Side-chain requirements of a nanobody against a blue copper protein

The surface covered by this nanobody consists almost entirely of loops, in which charged side chains lie among aromatic rings and prolines. It belongs to a blue (type 1) copper domain-containing protein from Betaproteobacteria. All structures and binding effects described here are computed, and none is an experimental finding.

The target sequence is: MQTKSIARGLRAGLLATALAGGAAVAAEHEVRIVQYAYAPAELTIKAGDTVTWINGEKRVSHSVLFSATGEESERFFPGERWSRTFDQPGRFEYRCGPHPEMKGLVVVEP

The starting nanobody is: QVQLAETGGGLVQPGGARTLSCAASESILSLKLVGWYRQAPGKPRELVAEIFSDGTLKYGDSLKGRFTISRDNAANTVNLQMNNLAPEDTALYYCNAEFKPGGEYYQYWGQGTQVTVSS

Computed backbone of the complex, before any changes:
């Protein structure tokens, strides 16, 4: 039944059982920050997925500031990361707080 | 290269106040930003406050209203006024600056000043 390798109706009845209907497994996505840019700059995901931003710079901290809400991540320094799960479909424009020229977009599909 | 030096730390009673100063080797008006971070043992570093070269301010979410950051251009310092201090404010407070010598931004740190809030 599942990505979790759990089955019911086992030794005798457990050969190749079709799954009961289930929710899609939430996926994880990565955005790297290099050369004052989010890579990829535009990322399309499904509702329920998690995005992790990883600061790949050597000398400079960054953040993720969502334009519509004003929500801003903590500042993360070289080698650090920040994650957010997106539960609602929509277009989520963002930028770096201290570096407003750095822009990105998360598109969340149902 | 920017040198940053913090002063003003020490022991303070709960409910007390304290001002920290960050002196810089470059003019504070030439720095992209100057800010204060803090870190308690075993906890992640957190932003306390920062001031940008254009005068824009940012405060950490949990610290709004108790702490004030300002520039003193004559002294070439960035100051953090802390009011109504509580034991959870006990931390190493350190100055951070971002500067763009020759077109590439660098971040610089002071060595920090300890603030200890106890009864």
């Amino acid at each position: 039944m599942q990505t979790k390798s759990i089955a019911r109706g086992l030794r005798a009845g457990l050969l190749a059982t079709a799954l009961a209907g289930g929710a899609a497994v939430a996926a994880e996505h990565e955005v790297r920050i290099v050369q004052y840019a989010y890579a990829p700059a535009e990322l399309t995901i499904k509702a329920g997925d998690t995005v992790t931003w990883i600061n790949g710079e050597k000398r400079v901290s960054h953040s993720v500031l969502f334009s519509a809400t004003g929500e801003e991540s903590e500042r993360f320094f070289p080698g650090e990361r920040w994650s957010r799960t997106f539960d609602q479909p929509g277009r989520f424009e963002y930028r770096c707080g201290p570096h407003p020229e750095m822009k990105g977009l998360v598109v969340v599909e149902p | 290269q920017v040198q940053l030096a913090e002063t003003g730390g020490g022991l303070v009673q709960p409910g007390g106040a304290r001002t920290l100063s960050c002196a810089a080797s470059e003019s504070i008006l030439s720095l992209k930003l100057v800010g204060w971070y803090r870190q308690a043992p075993g906890k992640p570093r957190e932003l306390v406050a920062e001031i940008f070269s254009d005068g824009t301010l940012k405060y950490g979410d949990s610290l709004k209203g108790r702490f004030t950051i300002s520039r003193d251009n004559a002294a070439n310092t960035v100051n953090l006024q802390m009011n109504n201090l509580a034991p959870e404010d006990t931390a190493l407070y350190y100055c951070n600056a971002e500067f763009k010598p020759g077109g590439e931004y660098y971040q610089y740190w002071g060595q920090g000043t300890q603030v200890t809030v106890s009864s």

Numbering is sequential along each chain and follows no antibody scheme. Initially, the binder's CDR3 lies against target Y36, R59, V60, S61 and H99, its CDR2 meets target E72, R75 and P98, and its framework covers target F77 and reaches E80. All substitutions are in the binder. Each candidate is built on and compared with the running best, and its substitutions are carried forward only if it takes that place.

The first candidate, E98→Y, E104→F, Y105→N and Y106→I in CDR3, is predicted to reduce affinity. No reliable complex emerges. It gives up the hydrogen bond from binder E98 to target H99 and the binder's rings against target Y36, H99 and R59, any of which may matter.

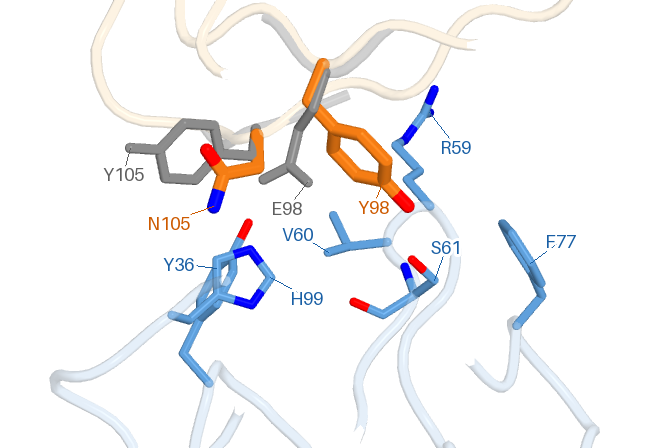
Y105→N and E98→Y overlaid on the earlier pose near target Y36 and H99, with old side chains gray, new ones orange and target residues blue. The close-ups each come from a single predicted structure, whose polar contacts are dashed; some don't hold up in repeat predictions, and the text doesn't count them.

Introducing E50→Y in CDR2 and Q107→R in CDR3 is a predicted setback for binding. The model cannot place this binder with confidence. Binder E50 had paired with target R75, and Q107 had hydrogen-bonded to target R59 and S61. Removing an acid and adding a base plausibly suits this arginine-bearing surface poorly.

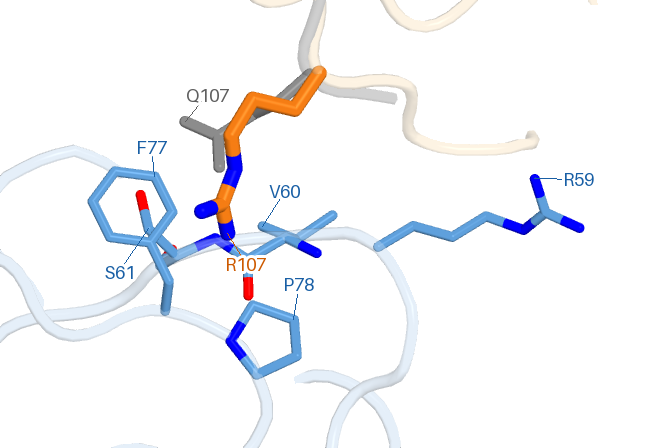
Q107→R overlaid on the earlier pose near target R59, S61 and F77.

The Y106→L, Q107→Y form is expected to grip the target about as tightly, and is not retained. Binder L106 lets go of target R59, while Y107 leans on that arginine and forfeits the glutamine's hydrogen bonds. The pose shifts, and new contacts from binder Y37 and L47 to target R75, and Y105 to target E101, may compensate.

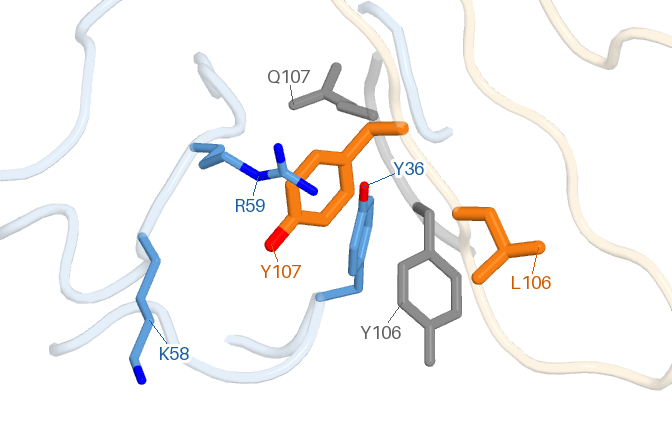
Q107→Y and Y106→L near target Y36 and R59, with the old binder overlaid on the new pose.

Combining E104→W, Y105→F, Y106→Q and Q107→Y gives a computed loss in affinity. Its placement is uncertain. Since tyrosine at binder position 107 was tolerated in the preceding candidate, the other changes, including a bulky tryptophan near target Y36 and R59, are likelier causes.

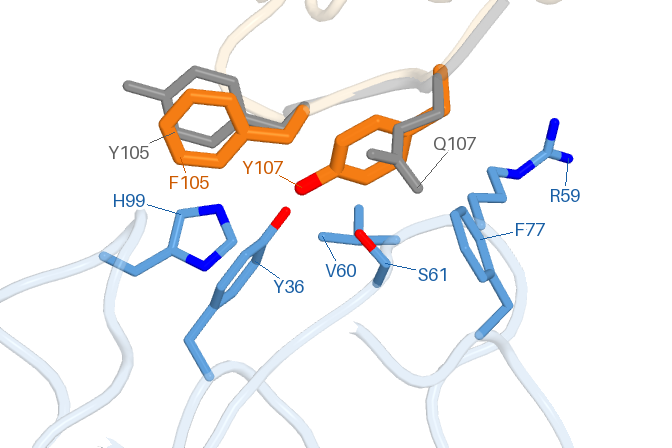
Q107→Y and Y105→F overlaid on the earlier pose near target Y36, R59 and H99.

With I28→V and K32→Y in CDR1, predicted affinity rises sharply, and this candidate becomes the running best. Binder K32 only grazed target P98, whereas Y32 hydrogen-bonds to its backbone. Position 28 stays off the target, so the tyrosine is the likelier contributor, though it is not tested alone. The pose also shifts: binder Y37 gains bonds to target S61 and R75, and L47 meets R75, while Y106 and Q107 lose contacts around target R59.

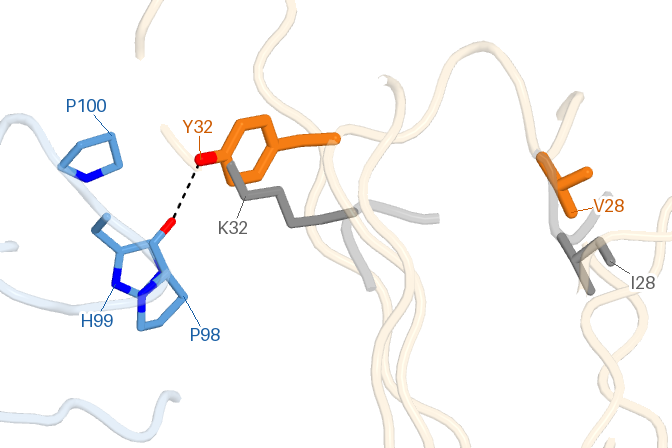
K32→Y and I28→V, with target P98, H99 and P100.

In the modelled complex, Y105→R with Q107→A enhances affinity, giving a new running best. Binder R105 has no lasting contact where the tyrosine touched target Y36, H99 and E101. A107 exchanges the glutamine's contacts with target Y36 and V60 for a backbone hydrogen bond to target R59. Binder E104 reaches target E57 and K58, but Y37 loses its hydrogen bonds and K100 its salt bridge to target E101. This mixed balance does not clearly explain the gain.

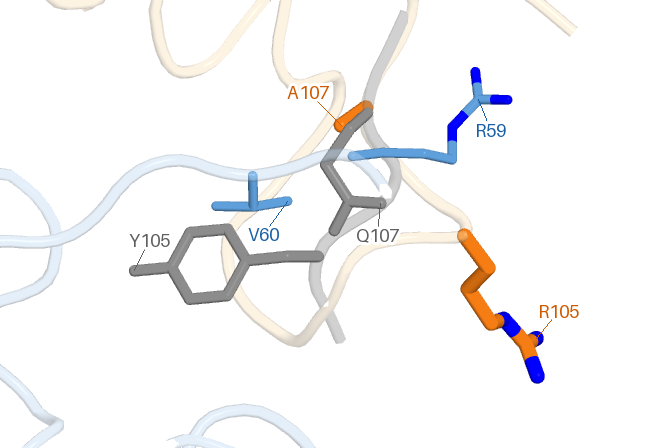
Y105→R and Q107→A near target R59 and V60, with the old binder overlaid on the new pose.

The set Y32→E, G102→M, G103→S and Y108→F is predicted to impair binding. Binder E32 loses the bond to the target P98 backbone, which a shorter side chain lacking a hydroxyl donor is ill suited to make. M102 in CDR3 adds contact with target Y36 and H99, apparently without making up the difference; S103 and F108 offer little or none.

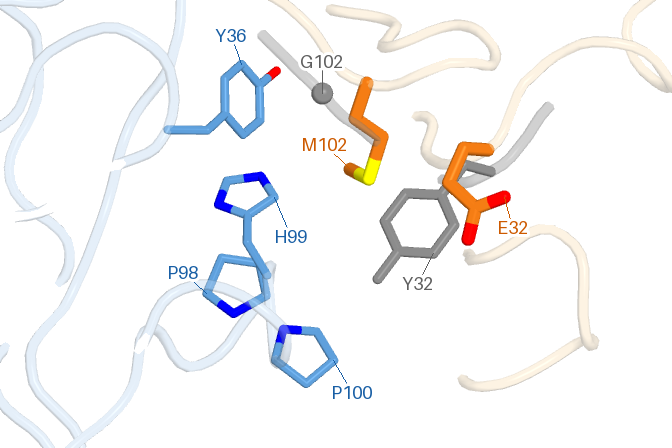
G102→M and Y32→E near target Y36, P98 and H99.

The form carrying L57→T in CDR2 and N96→L, F99→L and P101→R in CDR3 is expected to grip more tightly, and becomes the running best. Of the four new residues, only L96 even brushes the target, at R59, and R101 abandons the proline's contact with target Y36. The benefit may be indirect, through loop shape. Binder E98 now touches target V60, and R105 lies against target Y36 and forms a salt bridge with target E101, while E104 releases target E57 and K58.

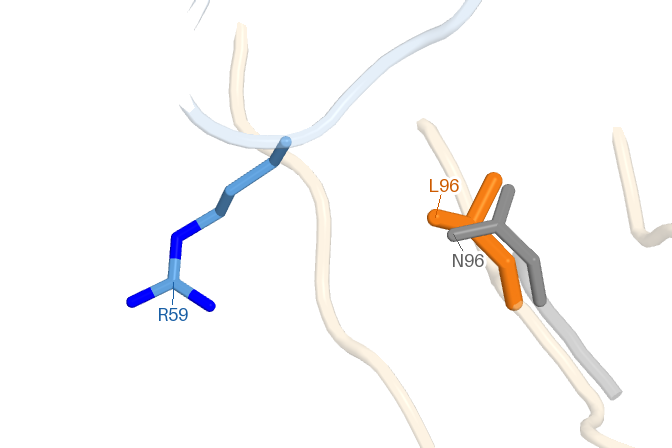
N96→L beside target R59.

The pair F52→P and A107→V brings a large computed loss in affinity. In CDR2, the proline lacks the phenylalanine's contact with target P98, and binder Y32 trades its bond to that backbone for one to target E101. V107 keeps contact with target R59 and adds a backbone bond. Aromatic rings stack well on proline, so the loss probably arises around target P98.

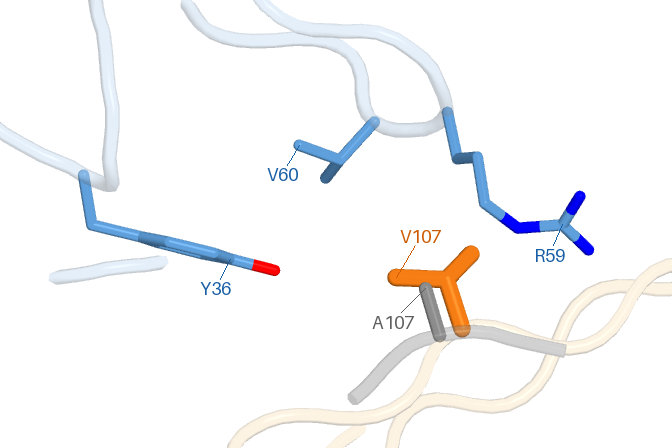
A107→V near target Y36, R59 and V60.

When L96→N, K100→E, R105→F and A107→M enter CDR3, predicted affinity falls steeply. Binder F105 and M107 touch more of the target, including V60, H99 and F77, while N96 and E100 stand clear. However, the salt bridge to target E101 disappears, and in the shifted pose binder E98 no longer rests on target V60 and H99. The added nonpolar bulk may displace better contacts.

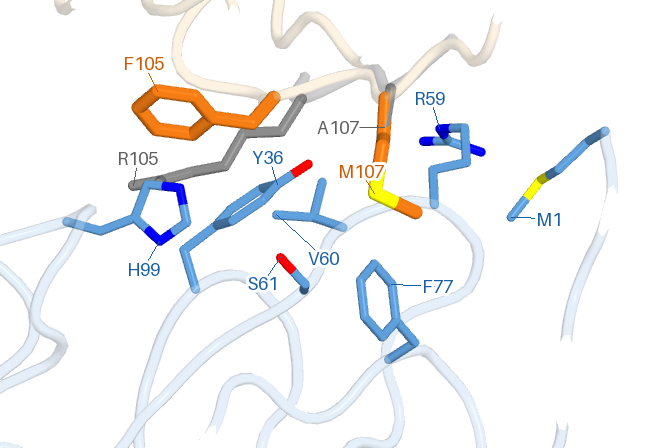
R105→F and A107→M near target Y36, R59 and H99, with the old binder overlaid on the new pose.

The Y32→F, E50→Q, F52→H and E98→M variant is predicted to reduce affinity greatly. It yields no dependable arrangement. Although similar in size, the replacements remove the hydroxyl that bonded to target P98, the charge facing target R75 and the carboxylate that bonded to target Y36 and H99. Shape alone appears insufficient.

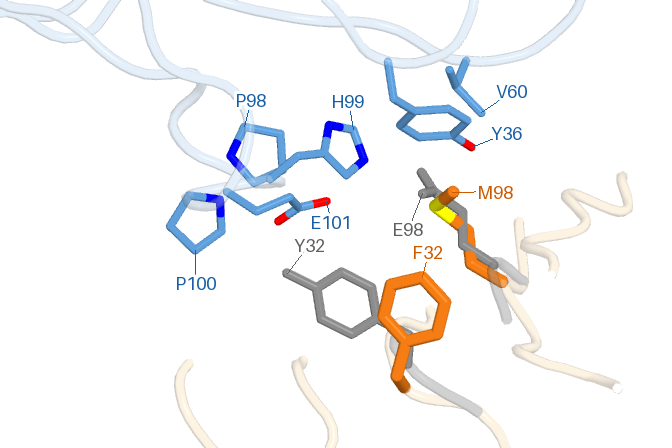
E98→M and Y32→F overlaid on the earlier pose near target Y36, P98 and H99.

Together, F52→D and E98→Q are a major setback for modelled binding. No convincing pose is found. Aspartate puts a charge where a ring covered target P98, and glutamine is a weaker hydrogen-bond acceptor than glutamate for target Y36 and H99. Either could be responsible.

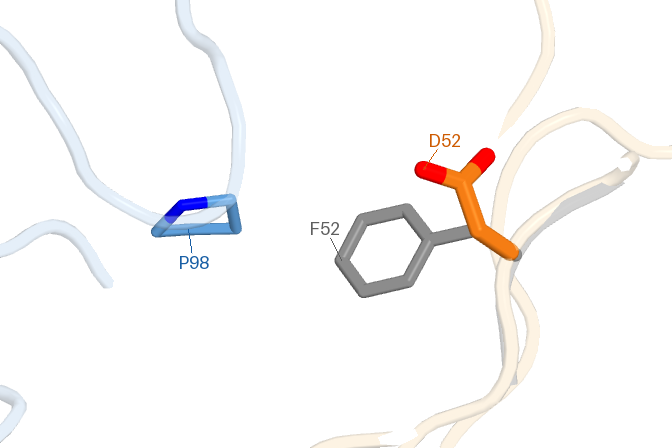
F52→D overlaid on the earlier pose beside target P98.

The Y32→M, E50→V form is expected to grip far less tightly. Its position on the target is unresolved, but neither nonpolar side chain could preserve the old interaction, a hydrogen bond to target P98 and a salt bridge to target R75, respectively.

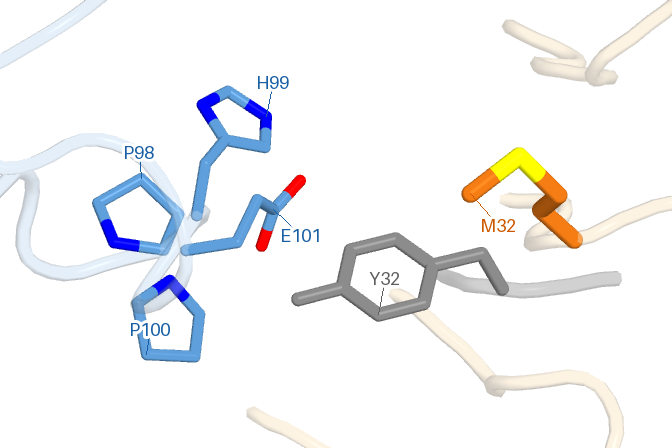
Y32→M near target P98, H99, P100 and E101.

L33→I in CDR1 with R105→F shows a computed loss in affinity. Binder position 33 stays at the fringe of target P98. F105 lies against target Y36, H99 and E101 but cannot pair with the glutamate, which suggests that the arginine's charge is worth more here than added aromatic contact.

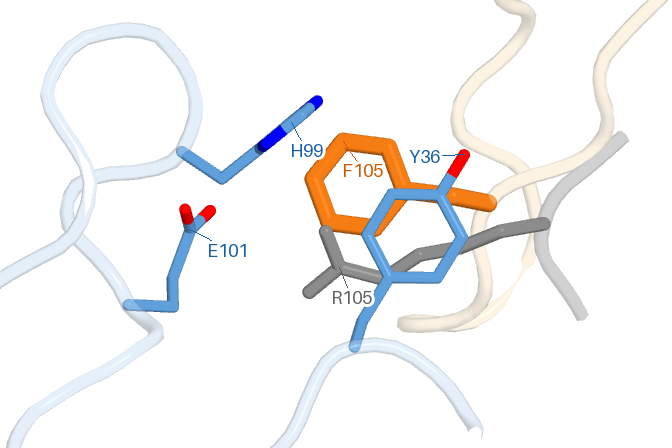
R105→F near target Y36, H99 and E101.

With Y32→N and A107→R, predicted affinity drops markedly. The complex is poorly defined. Asparagine is probably too short to reach the target P98 backbone, and arginine brings a positive charge to where alanine sat against target R59.

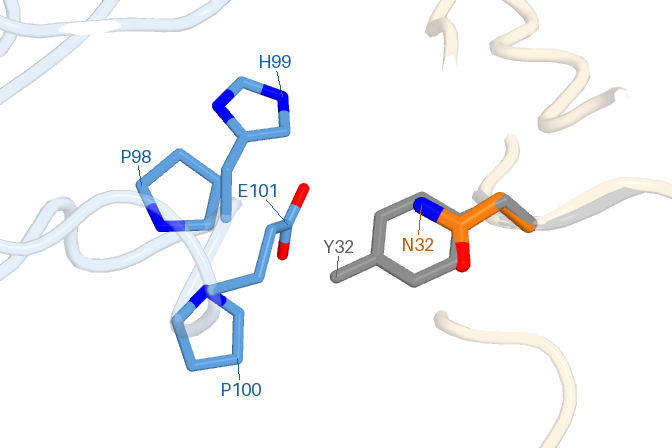
Y32→N overlaid on the earlier pose near target P98 and H99.

F52→N with K58→H, both in CDR2, is strongly affinity-reducing in the model. Binder N52 scarcely reaches target P98, and Y32 loses its bond there, as it did alongside F52→P. The phenylalanine may therefore help position the tyrosine. Binder H58, shorter than lysine and mostly uncharged, loses the salt bridge to target E72 and only skims target R75. New contacts with target R59 do not appear to compensate.

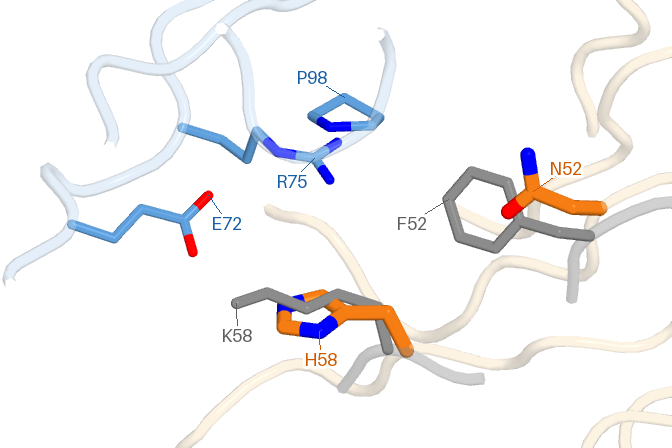
K58→H and F52→N near target E72, R75 and P98.

Introducing K58→G and L96→F is a severe predicted setback. The binder finds no trustworthy placement. Glycine removes the partner of target E72, and phenylalanine may crowd the region near target R59, although the two effects cannot be separated.

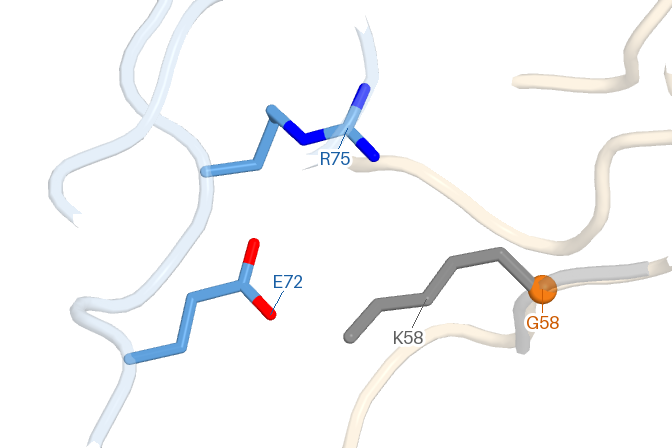
K58→G overlaid on the earlier pose near target E72 and R75.

The E98→D, R105→F form is expected to hold the target less tightly. Binder D98 retains hydrogen bonds to target Y36 and H99, but the shorter acid no longer rests on target V60 and H99. F105 again lacks the salt bridge to target E101. Elsewhere, binder L96 settles against target R59 and V60, while K58 parts from target E72 and A107 and W109 from R59. The lost charge pairs may outweigh the gains.

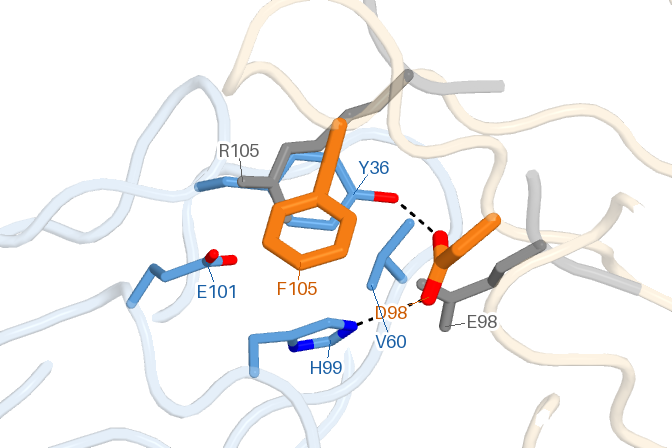
E98→D and R105→F near target Y36, V60, H99 and E101.

E50→N with L96→E gives a predicted loss in affinity. Binder N50 reduces the salt bridge with target R75 to a neutral hydrogen bond, probably a weaker link. E96 merely brushes target V60 and forms no charge pair with nearby R59.

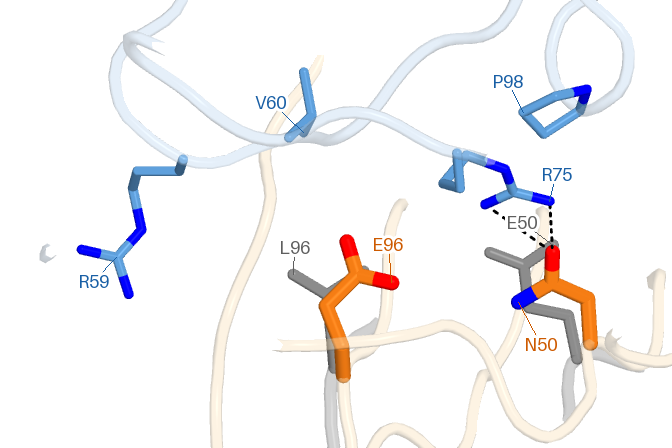
E50→N and L96→E near target R59, V60 and R75.

The best design overall is the eighth candidate, which carries I28→V, K32→Y, L57→T, N96→L, F99→L, P101→R, Y105→R and Q107→A. Its interface is modelled with confidence, and it is predicted to bind far better than the starting nanobody.

Its sequence is: QVQLAETGGGLVQPGGARTLSCAASESVLSLYLVGWYRQAPGKPRELVAEIFSDGTTKYGDSLKGRFTISRDNAANTVNLQMNNLAPEDTALYYCLAELKRGGERYAYWGQGTQVTVSS

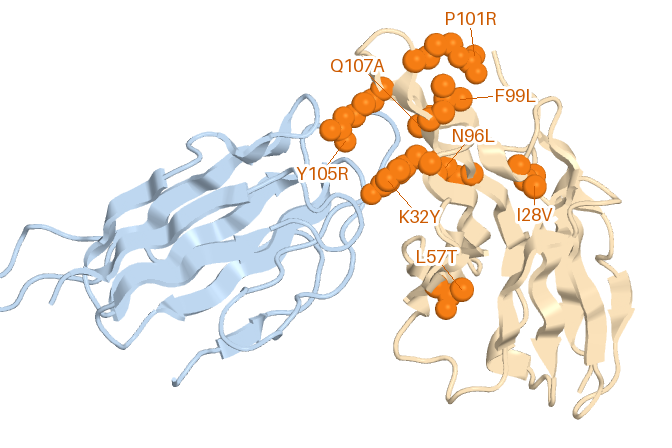
The final complex, with the target pale blue, the binder pale orange and side chains that differ from the start as orange spheres.

Because substitutions always came in groups, the needs of individual positions remain inferences. At target P98, the predictions favor two aromatic binder residues: a tyrosine at 32 to bond with the backbone, and a phenylalanine at 52 to cover the ring. They favor complementary charges, with binder E50 facing target R75, K58 facing E72 and R105 facing E101, and a full-length glutamate at binder 98 to engage target Y36, V60 and H99. Beside target R59 they favor a small residue at binder 107. The binder's framework completes the interface, with Y37 and R45 on target F77, L47 on R75 and W109 bonded to the R59 backbone.

The predictions disfavor neutralizing these charges, replacing either aromatic residue at target P98, and placing arginine at binder 107. They also give no support to adding nonpolar bulk in CDR3 at the expense of an established salt bridge or hydrogen bond.